Engineer: A histidine juts from a largely greasy helix at this site on the target, a DUF6950 domain-containing protein from Sulfitobacter, and a 93-residue minibinder lies across it.

The target sequence is: MGMIGDVARHSPLIIEAHRWLSLPMIWGQHDCMLCLADWFERVHGFDPAADIRFTYDSPGSCQKETGFLRDPLTATRRIAEDRGSLLRTSLPPVKGDIGLIRTPDGERTVVCGGLWLGKGWLIKGTPRGATVRSGAAILETVAVWSMRYEDA

The starting binder is: GEDDIDDDDDVASFFLRDIDLDGLSEYLKSGAIKNKKIVKKLEKYIEDIIELNKEVKKKKPKDEKTIEKLRKLHRRFVEIMEDLADDGEEKRR

Folding the sequences together gives this model.
């Protein structure tokens, strides 16, 4: 693999991480669930969340339209498995895999989407940006889906 | 070479066109990152990306030096993301 091929292979993940860092969090457009679909689209070429994107604009309407806040696993399976045809895996994540991560958020815990960068999960932040949490810094990996990003 | 090698213009131009440096600067200014060493690394990274973008616009980015600069910047960005992960881990006890 030459220098050009190496750069080309890694560029999509790096661009996506820049994007998560750069964007405000907007429910129904760029939120911790839909950012997983954004990455899916960069890798696979279609939006597996097209039927829910822009249908909600608040935590309350997100719960009403998708069920994500009370049952994030079921809501995310619809995107990752039903629409995206991804396989859920129990193996350690590889670069580009997506997951659902239980992590501290102040005095509370939350379950949110994450993108595996190799040594940590990128997690969409509020009101803008993103954070990175190592595997040791999260409370639980609820689910991981194989994106097959490095196979492309 | 092989026909499967991408043109240098395509790779560097696609990367630089698709990133939002203004948004990244806004994130940095927001104060979300408290570790001053990491902030400095990201500031320098942004400066160096801006300089590379100027070089790419002035000349065709076919030369090996431009691609090597992009490869090094990719590695630096990954290291900054790893630093962010390590910083969060240090604060858990």

How do they meet?

Analyst: The structures and outcomes here all come from computation, not measurement. The histidine is the target's H18, touched by the binder's F15, I19, Y45 and F77. The binder's fourth helix runs from the target's M3 past I14 and L21 to V132 and A137. Each mutant is built on the current lead, initially the starting design, and compared with it.

Engineer: What does R92A do, at the end of the binder's fourth helix?

Analyst: It ranks far lower. The arginine lies against the target's A137 and hydrogen-bonds to its backbone, while alanine holds nothing steadily. The pose shifts and contacts with the target's I4 and S134 disappear, suggesting that this end of the helix needs an anchor.

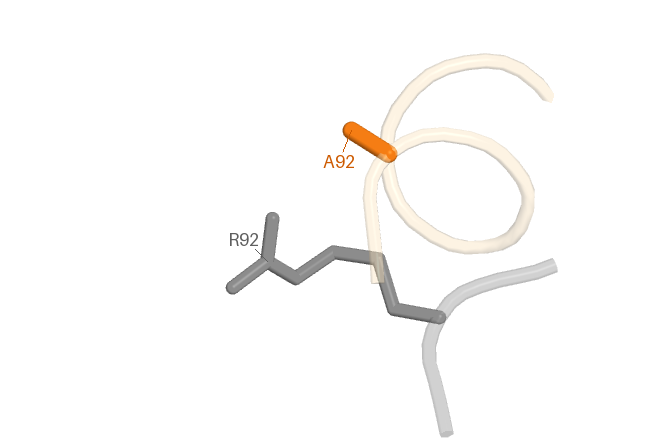
R92A with the old binder laid onto the new pose, old side chain gray and new orange, with no target residues (otherwise blue) close enough to draw. The close-ups each come from a single predicted structure, whose polar contacts are dashed; the text counts only contacts that most of the models share.

Engineer: And M81F, midway along that helix?

Analyst: That one ranks worse. Methionine touches the target's L21 and L117. Phenylalanine keeps L117 and reaches G120, W121, L122 and V132, but leaves L21, and the binder's E26 loses the target's R128. A flexible chain may fit here better than a rigid ring.

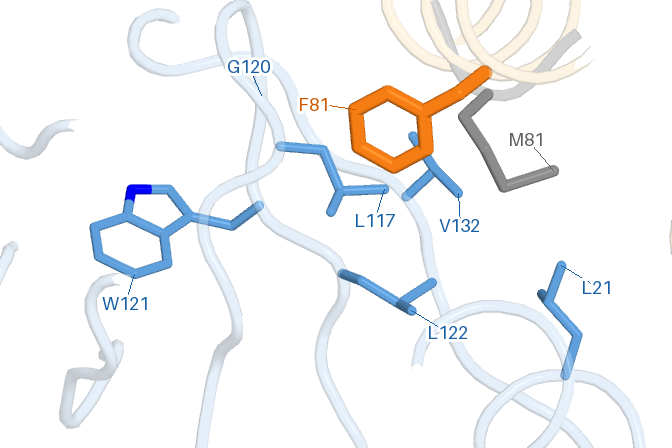
M81F among the target's L21, L117, G120, W121, L122 and V132.

Engineer: How about V78N, a turn earlier?

Analyst: It is predicted to be severely damaging, and the binder cannot be placed reliably. The valine only grazes the target's I14, so its contacts don't explain so large a drop.

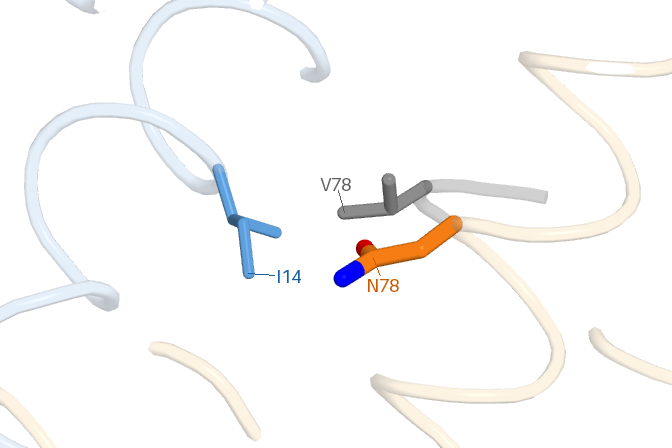
V78N laid onto the earlier pose, beside the target's I14.

Engineer: What happens with D18S/R71D/F77W?

Analyst: The mutant ranks far lower, with no dependable pose. In the current lead, binder D18 touches the target's I15, binder R71 forms a salt bridge with the target's D6, and binder F77 nestles among the target's I14, A17, H18 and L21. Acid facing acid or an oversized ring could be responsible, but the effects can't be separated.

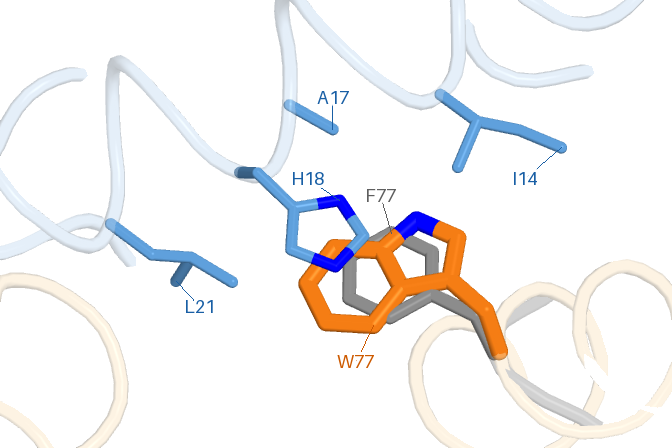
F77W laid onto the earlier pose, with the target's I14, A17, H18 and L21.

Engineer: What about G88D, late in the fourth helix?

Analyst: It ranks higher and becomes the current lead. Glycine has no lasting contact, whereas aspartate forms a salt bridge with the target's R133 and a hydrogen bond to the S134 backbone. The binder's D86 also pairs with the target's K119. Acids appear to suit this basic patch, although the binder's R92 now sits near the like-charged R133.

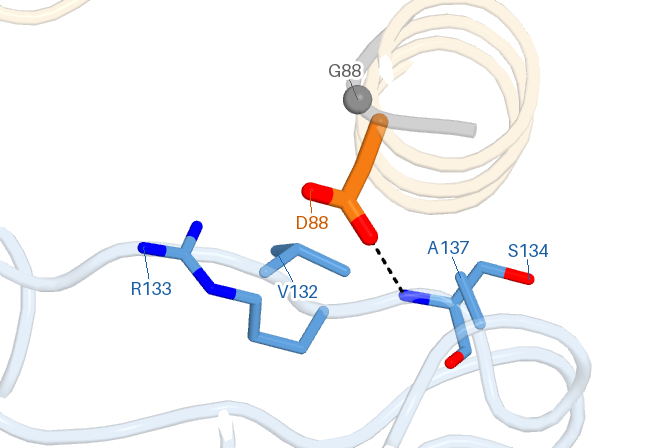
G88D with the target's V132, R133, S134 and A137.

Engineer: How does R71K fare?

Analyst: It is a poorer predicted binder. Lysine keeps the salt bridge to the target's D6 but loses arginine's packing against M3 and V7, and other binder residues let go of the target's M3, I4 and I14. Charge alone seems not to replace that packing.

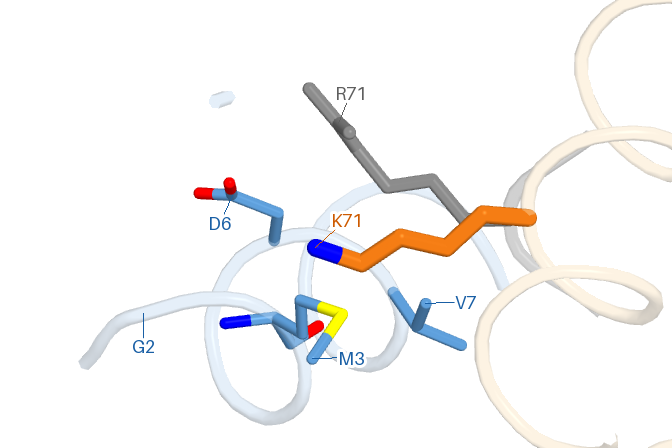
R71K with the target's G2, M3, D6 and V7.

Engineer: And V78S?

Analyst: It is predicted to be tolerated, and the current lead stays. Serine skims the target's I14 as valine does, while the binder's R92 loses a contact with the target's P104. Polarity alone therefore can't account for the asparagine result, and size or shape may matter more.

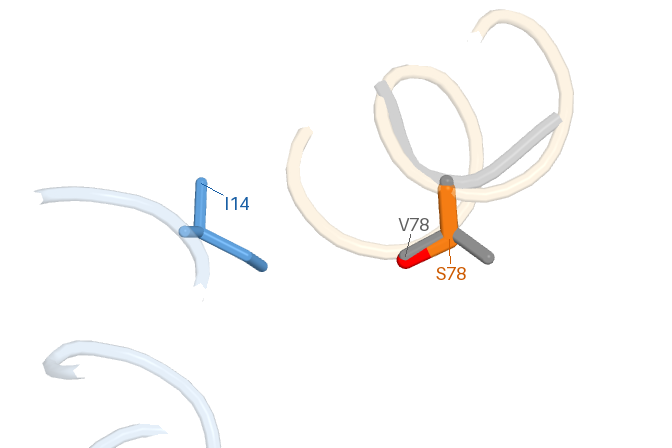
V78S beside the target's I14.

Engineer: What comes of Y27F/R71K/H74M, spanning the second and fourth helices?

Analyst: The ranking is essentially unchanged, so none is kept. Phenylalanine loses tyrosine's hydrogen bond to the target's A130 backbone but still lies against L21 and G129, as well as A130. Methionine covers the target's V7, S11 and I14 as histidine does, and lysine touches V7 without a salt bridge. Since R71K alone ranks lower, its companions may compensate.

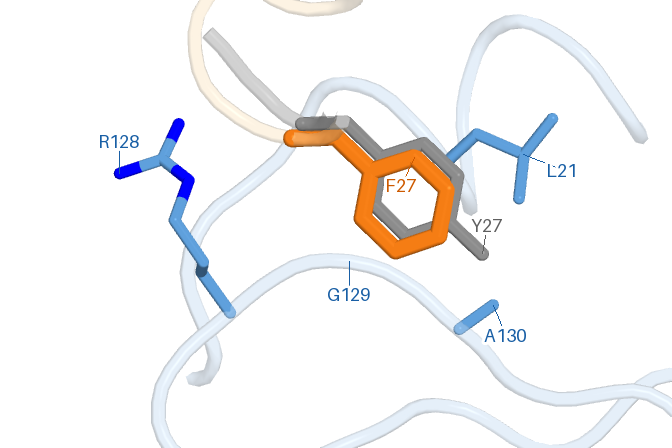
Y27F with the target's L21, R128, G129 and A130.

Engineer: Where does D9L/I67L/L70I land?

Analyst: It ranks about level and is not adopted. Binder position 9 stays off the target, while the new side chains at 67 and 70 give up the target's M3, I4 and V7. The binder's first helix loses some packing too, though its F14 gains the target's H18. This edge of the interface seems forgiving.

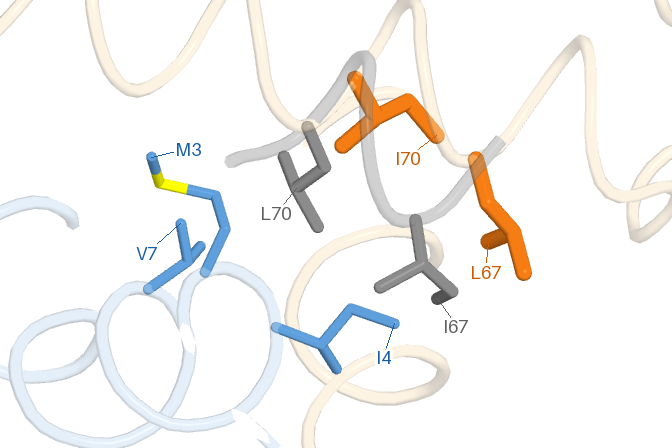
I67L and L70I with the target's M3, I4 and V7.

Engineer: What does R92A do now, with the binder's D88 present?

Analyst: This time it is predicted to be tolerated, though it doesn't displace the current lead. Alanine still touches the target's A137, loses P104 and removes the positive charge beside R133. The binder's D88 and E89 gain hydrogen bonds to the target's S134. D88 plausibly supplies the anchoring that depends on arginine in the starting design.

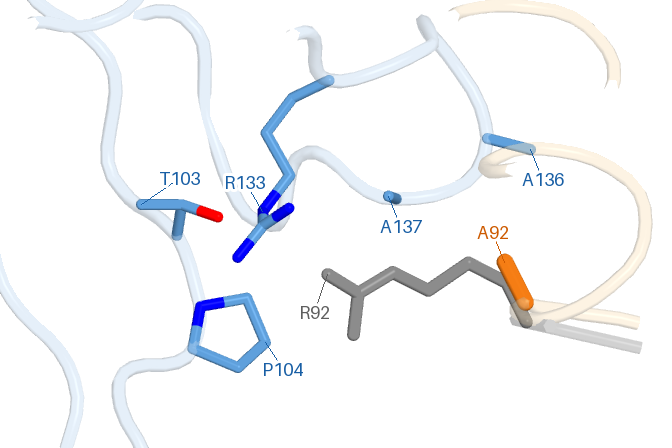
R92A with the target's T103, P104, R133, A136 and A137.

Engineer: And V11F/Y45F/L84F?

Analyst: This mutant ranks much worse, and its placement is uncertain. In the current lead, binder V11 rests against the target's V7 and A8, and binder L84 against the target's V132, where rings might crowd. Y45F also removes the hydroxyl that hydrogen-bonds to the target's H18. Any of these could contribute.

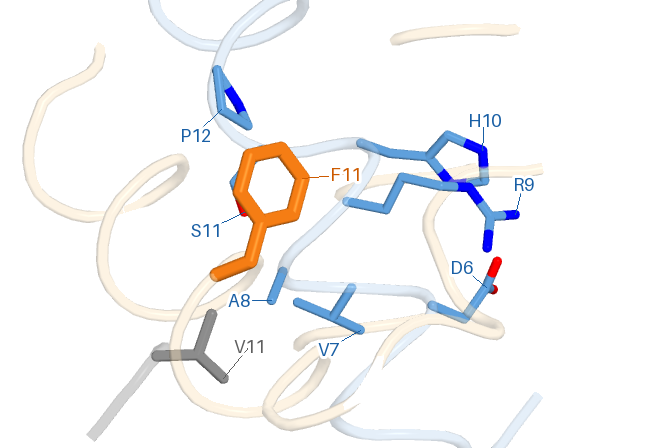
V11F laid onto the earlier pose, with the target's residues D6 through P12.

Engineer: What is the prediction for F15R/G23S/I67H?

Analyst: It is a far poorer predicted binder, with a shifted pose. Binder position 15 trades the target's I14 and I15 for an arginine close to the target's R9, a likely repulsion. Serine at 23 touches the target's S22, and histidine at 67 leaves M3 and I4, only brushing V7. Charge on a greasy patch is a plausible cause, but it isn't isolated.

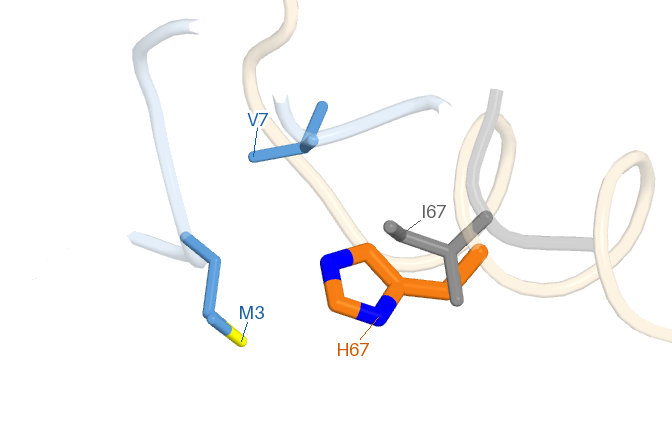
I67H with the target's M3 and V7, the old binder laid onto the new pose.

Engineer: How about D18A/V78S/R92A?

Analyst: It ranks better, and all three mutations enter the current lead. Alanine at binder position 18 keeps the contact with the target's I15, without placing a charge against that hydrophobic side chain. Binder S78 still grazes the target's I14, and binder A92 touches the target's A137 with no like charge near R133. The binder's D88 and E89 again gain hydrogen bonds to the target's S134. V78S and R92A are each neutral alone, so the gain may come from D18A or from the combination.

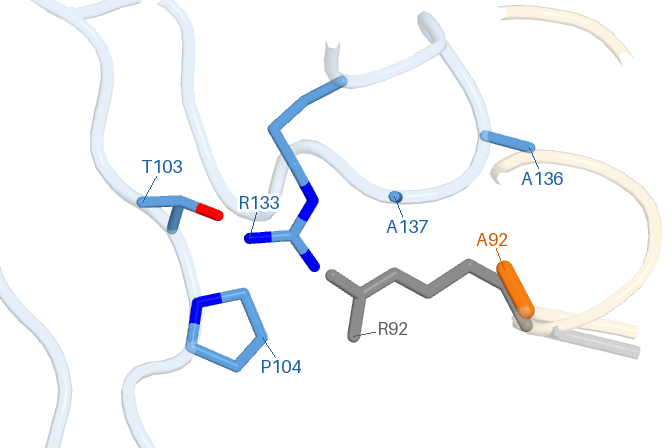
R92A with the target's T103, P104, R133, A136 and A137.

Engineer: What does D6L/D7F/D20N do, in and around the binder's first helix?

Analyst: It ranks lower. Binder positions 6 and 7 have no stable target contact before or after, so the new hydrophobic groups find no partner. Asparagine at 20 still touches the target's S22, but the backbone hydrogen bonds to S22 from binder positions 20 and 24 vanish. That loss, or the removal of acidic charge, could underlie the decline.

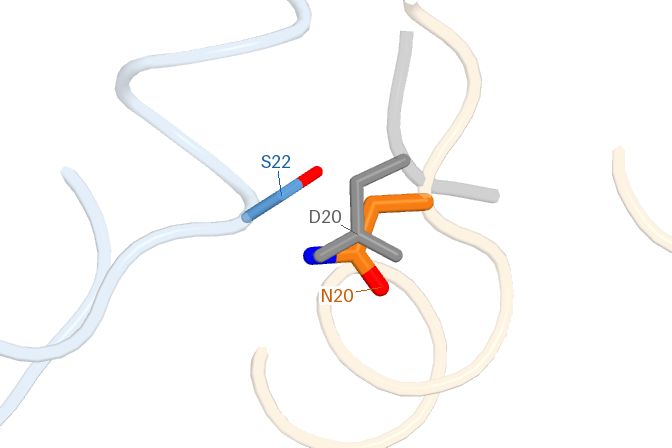
D20N beside the target's S22.

Engineer: And A85L, in the fourth helix?

Analyst: The ranking holds steady, so alanine stays. Alanine touches the target's K119, and leucine adds G120, V132 and R133. The salt bridge to K119 passes from the binder's D86 to its E82, and its E89 loses a hydrogen bond to the target's S134. Gains and losses may cancel.

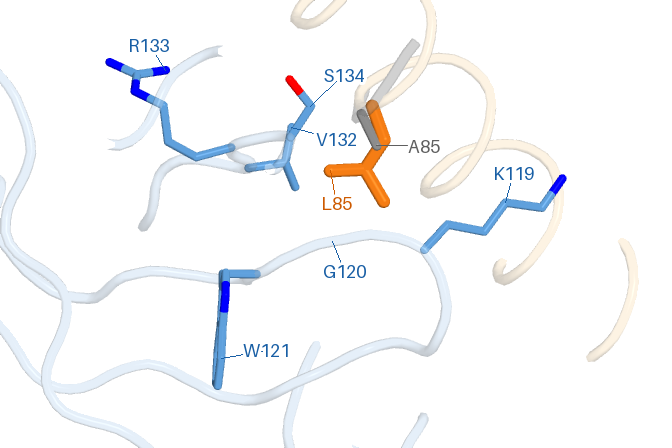
A85L with the target's K119, G120, W121, V132, R133 and S134.

Engineer: What about I19A/D20N/A85L?

Analyst: That combination is predicted to be severely damaging. Alanine at 19 loses isoleucine's hold on the target's I15 and H18, the pose moves, and the binder's first helix sheds contacts with the target's V7, I14 and I15. Asparagine keeps the backbone hydrogen bond to the target's S22 here, and leucine spreads over L117, K119, G120 and V132. With A85L neutral alone, suspicion falls on the two loop mutations or the combination.

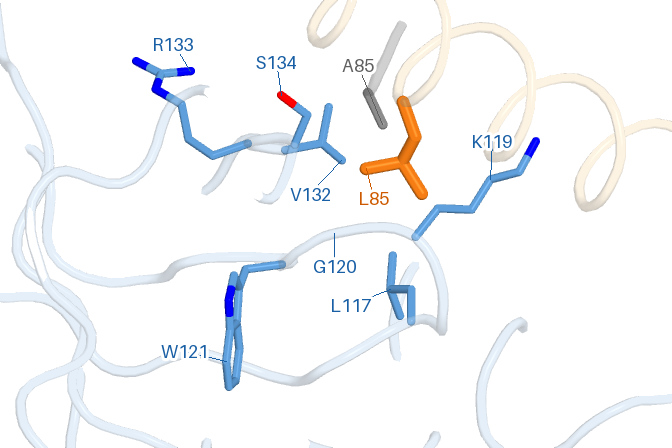
A85L with the target's L117, K119, G120, W121, V132, R133 and S134.

Engineer: How does Y45T/R71L/H74Q compare?

Analyst: It ranks far below the current lead and yields no trustworthy pose. Threonine is probably too short to replace tyrosine's hydrogen bond and packing with the target's H18. The other mutations alter side chains lying against the target's V7, S11 and I14, so the blame can't be assigned.

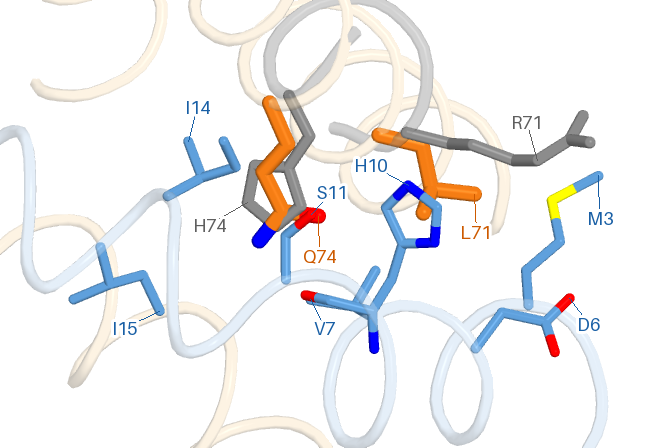
R71L and H74Q laid onto the earlier pose, with the target's M3, D6, V7, H10, S11, I14 and I15.

Engineer: And I19A by itself, in the binder's loop?

Analyst: It is a poorer predicted binder. Alanine scarcely reaches the target's I15 and H18, and the binder's F15 slides from the target's I14 toward V7, A8 and S11. Isoleucine's bulk seems to keep the first helix seated. The drop is smaller than for I19A/D20N/A85L, so I19A probably explains only part of that one.

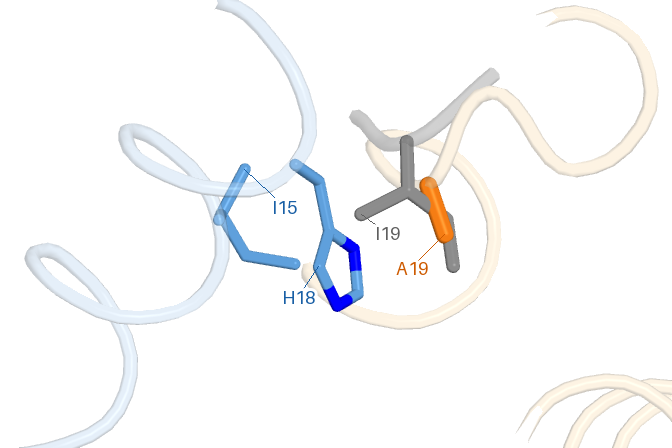
I19A with the target's I15 and H18.

Engineer: Which design comes out best overall?

Analyst: The one carrying D18A/V78S/G88D/R92A. It ranks higher than the start, and its interface is predicted with confidence.

Its sequence is: GEDDIDDDDDVASFFLRAIDLDGLSEYLKSGAIKNKKIVKKLEKYIEDIIELNKEVKKKKPKDEKTIEKLRKLHRRFSEIMEDLADDDEEKAR

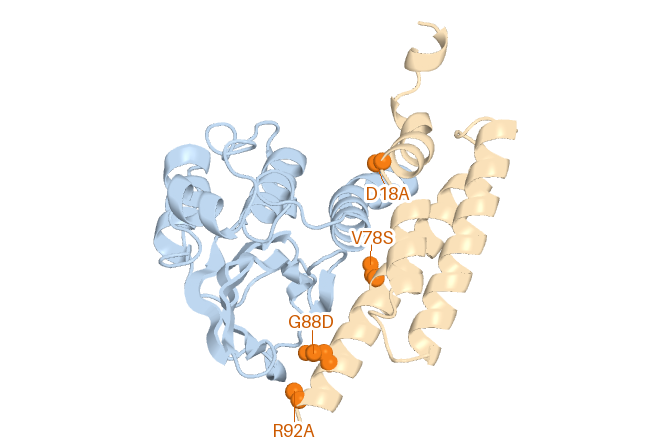
The whole final complex, target pale blue and binder pale orange, with side chains that differ from the start as orange spheres.

Engineer: So what does this target want from a binder?

Analyst: The predictions favor hydrophobic cover over the target's I14, I15, H18 and L21, from the binder's F15, I19, F77 and flexible M81, with its Y45 hydrogen-bonding to H18. Of these, only I19 and M81 are tested singly. They also favor an acid at binder position 88 facing the target's R133 and S134, arginine over lysine at 71 beside the target's V7, and, in combination, small uncharged side chains at 18, 78 and 92.

They disfavor shrinking binder position 19, a phenylalanine at 81, an asparagine at 78, and removing the arginine at 92 before the acid at 88 is in place. Extra contacts alone, as at binder position 85, bring no predicted gain.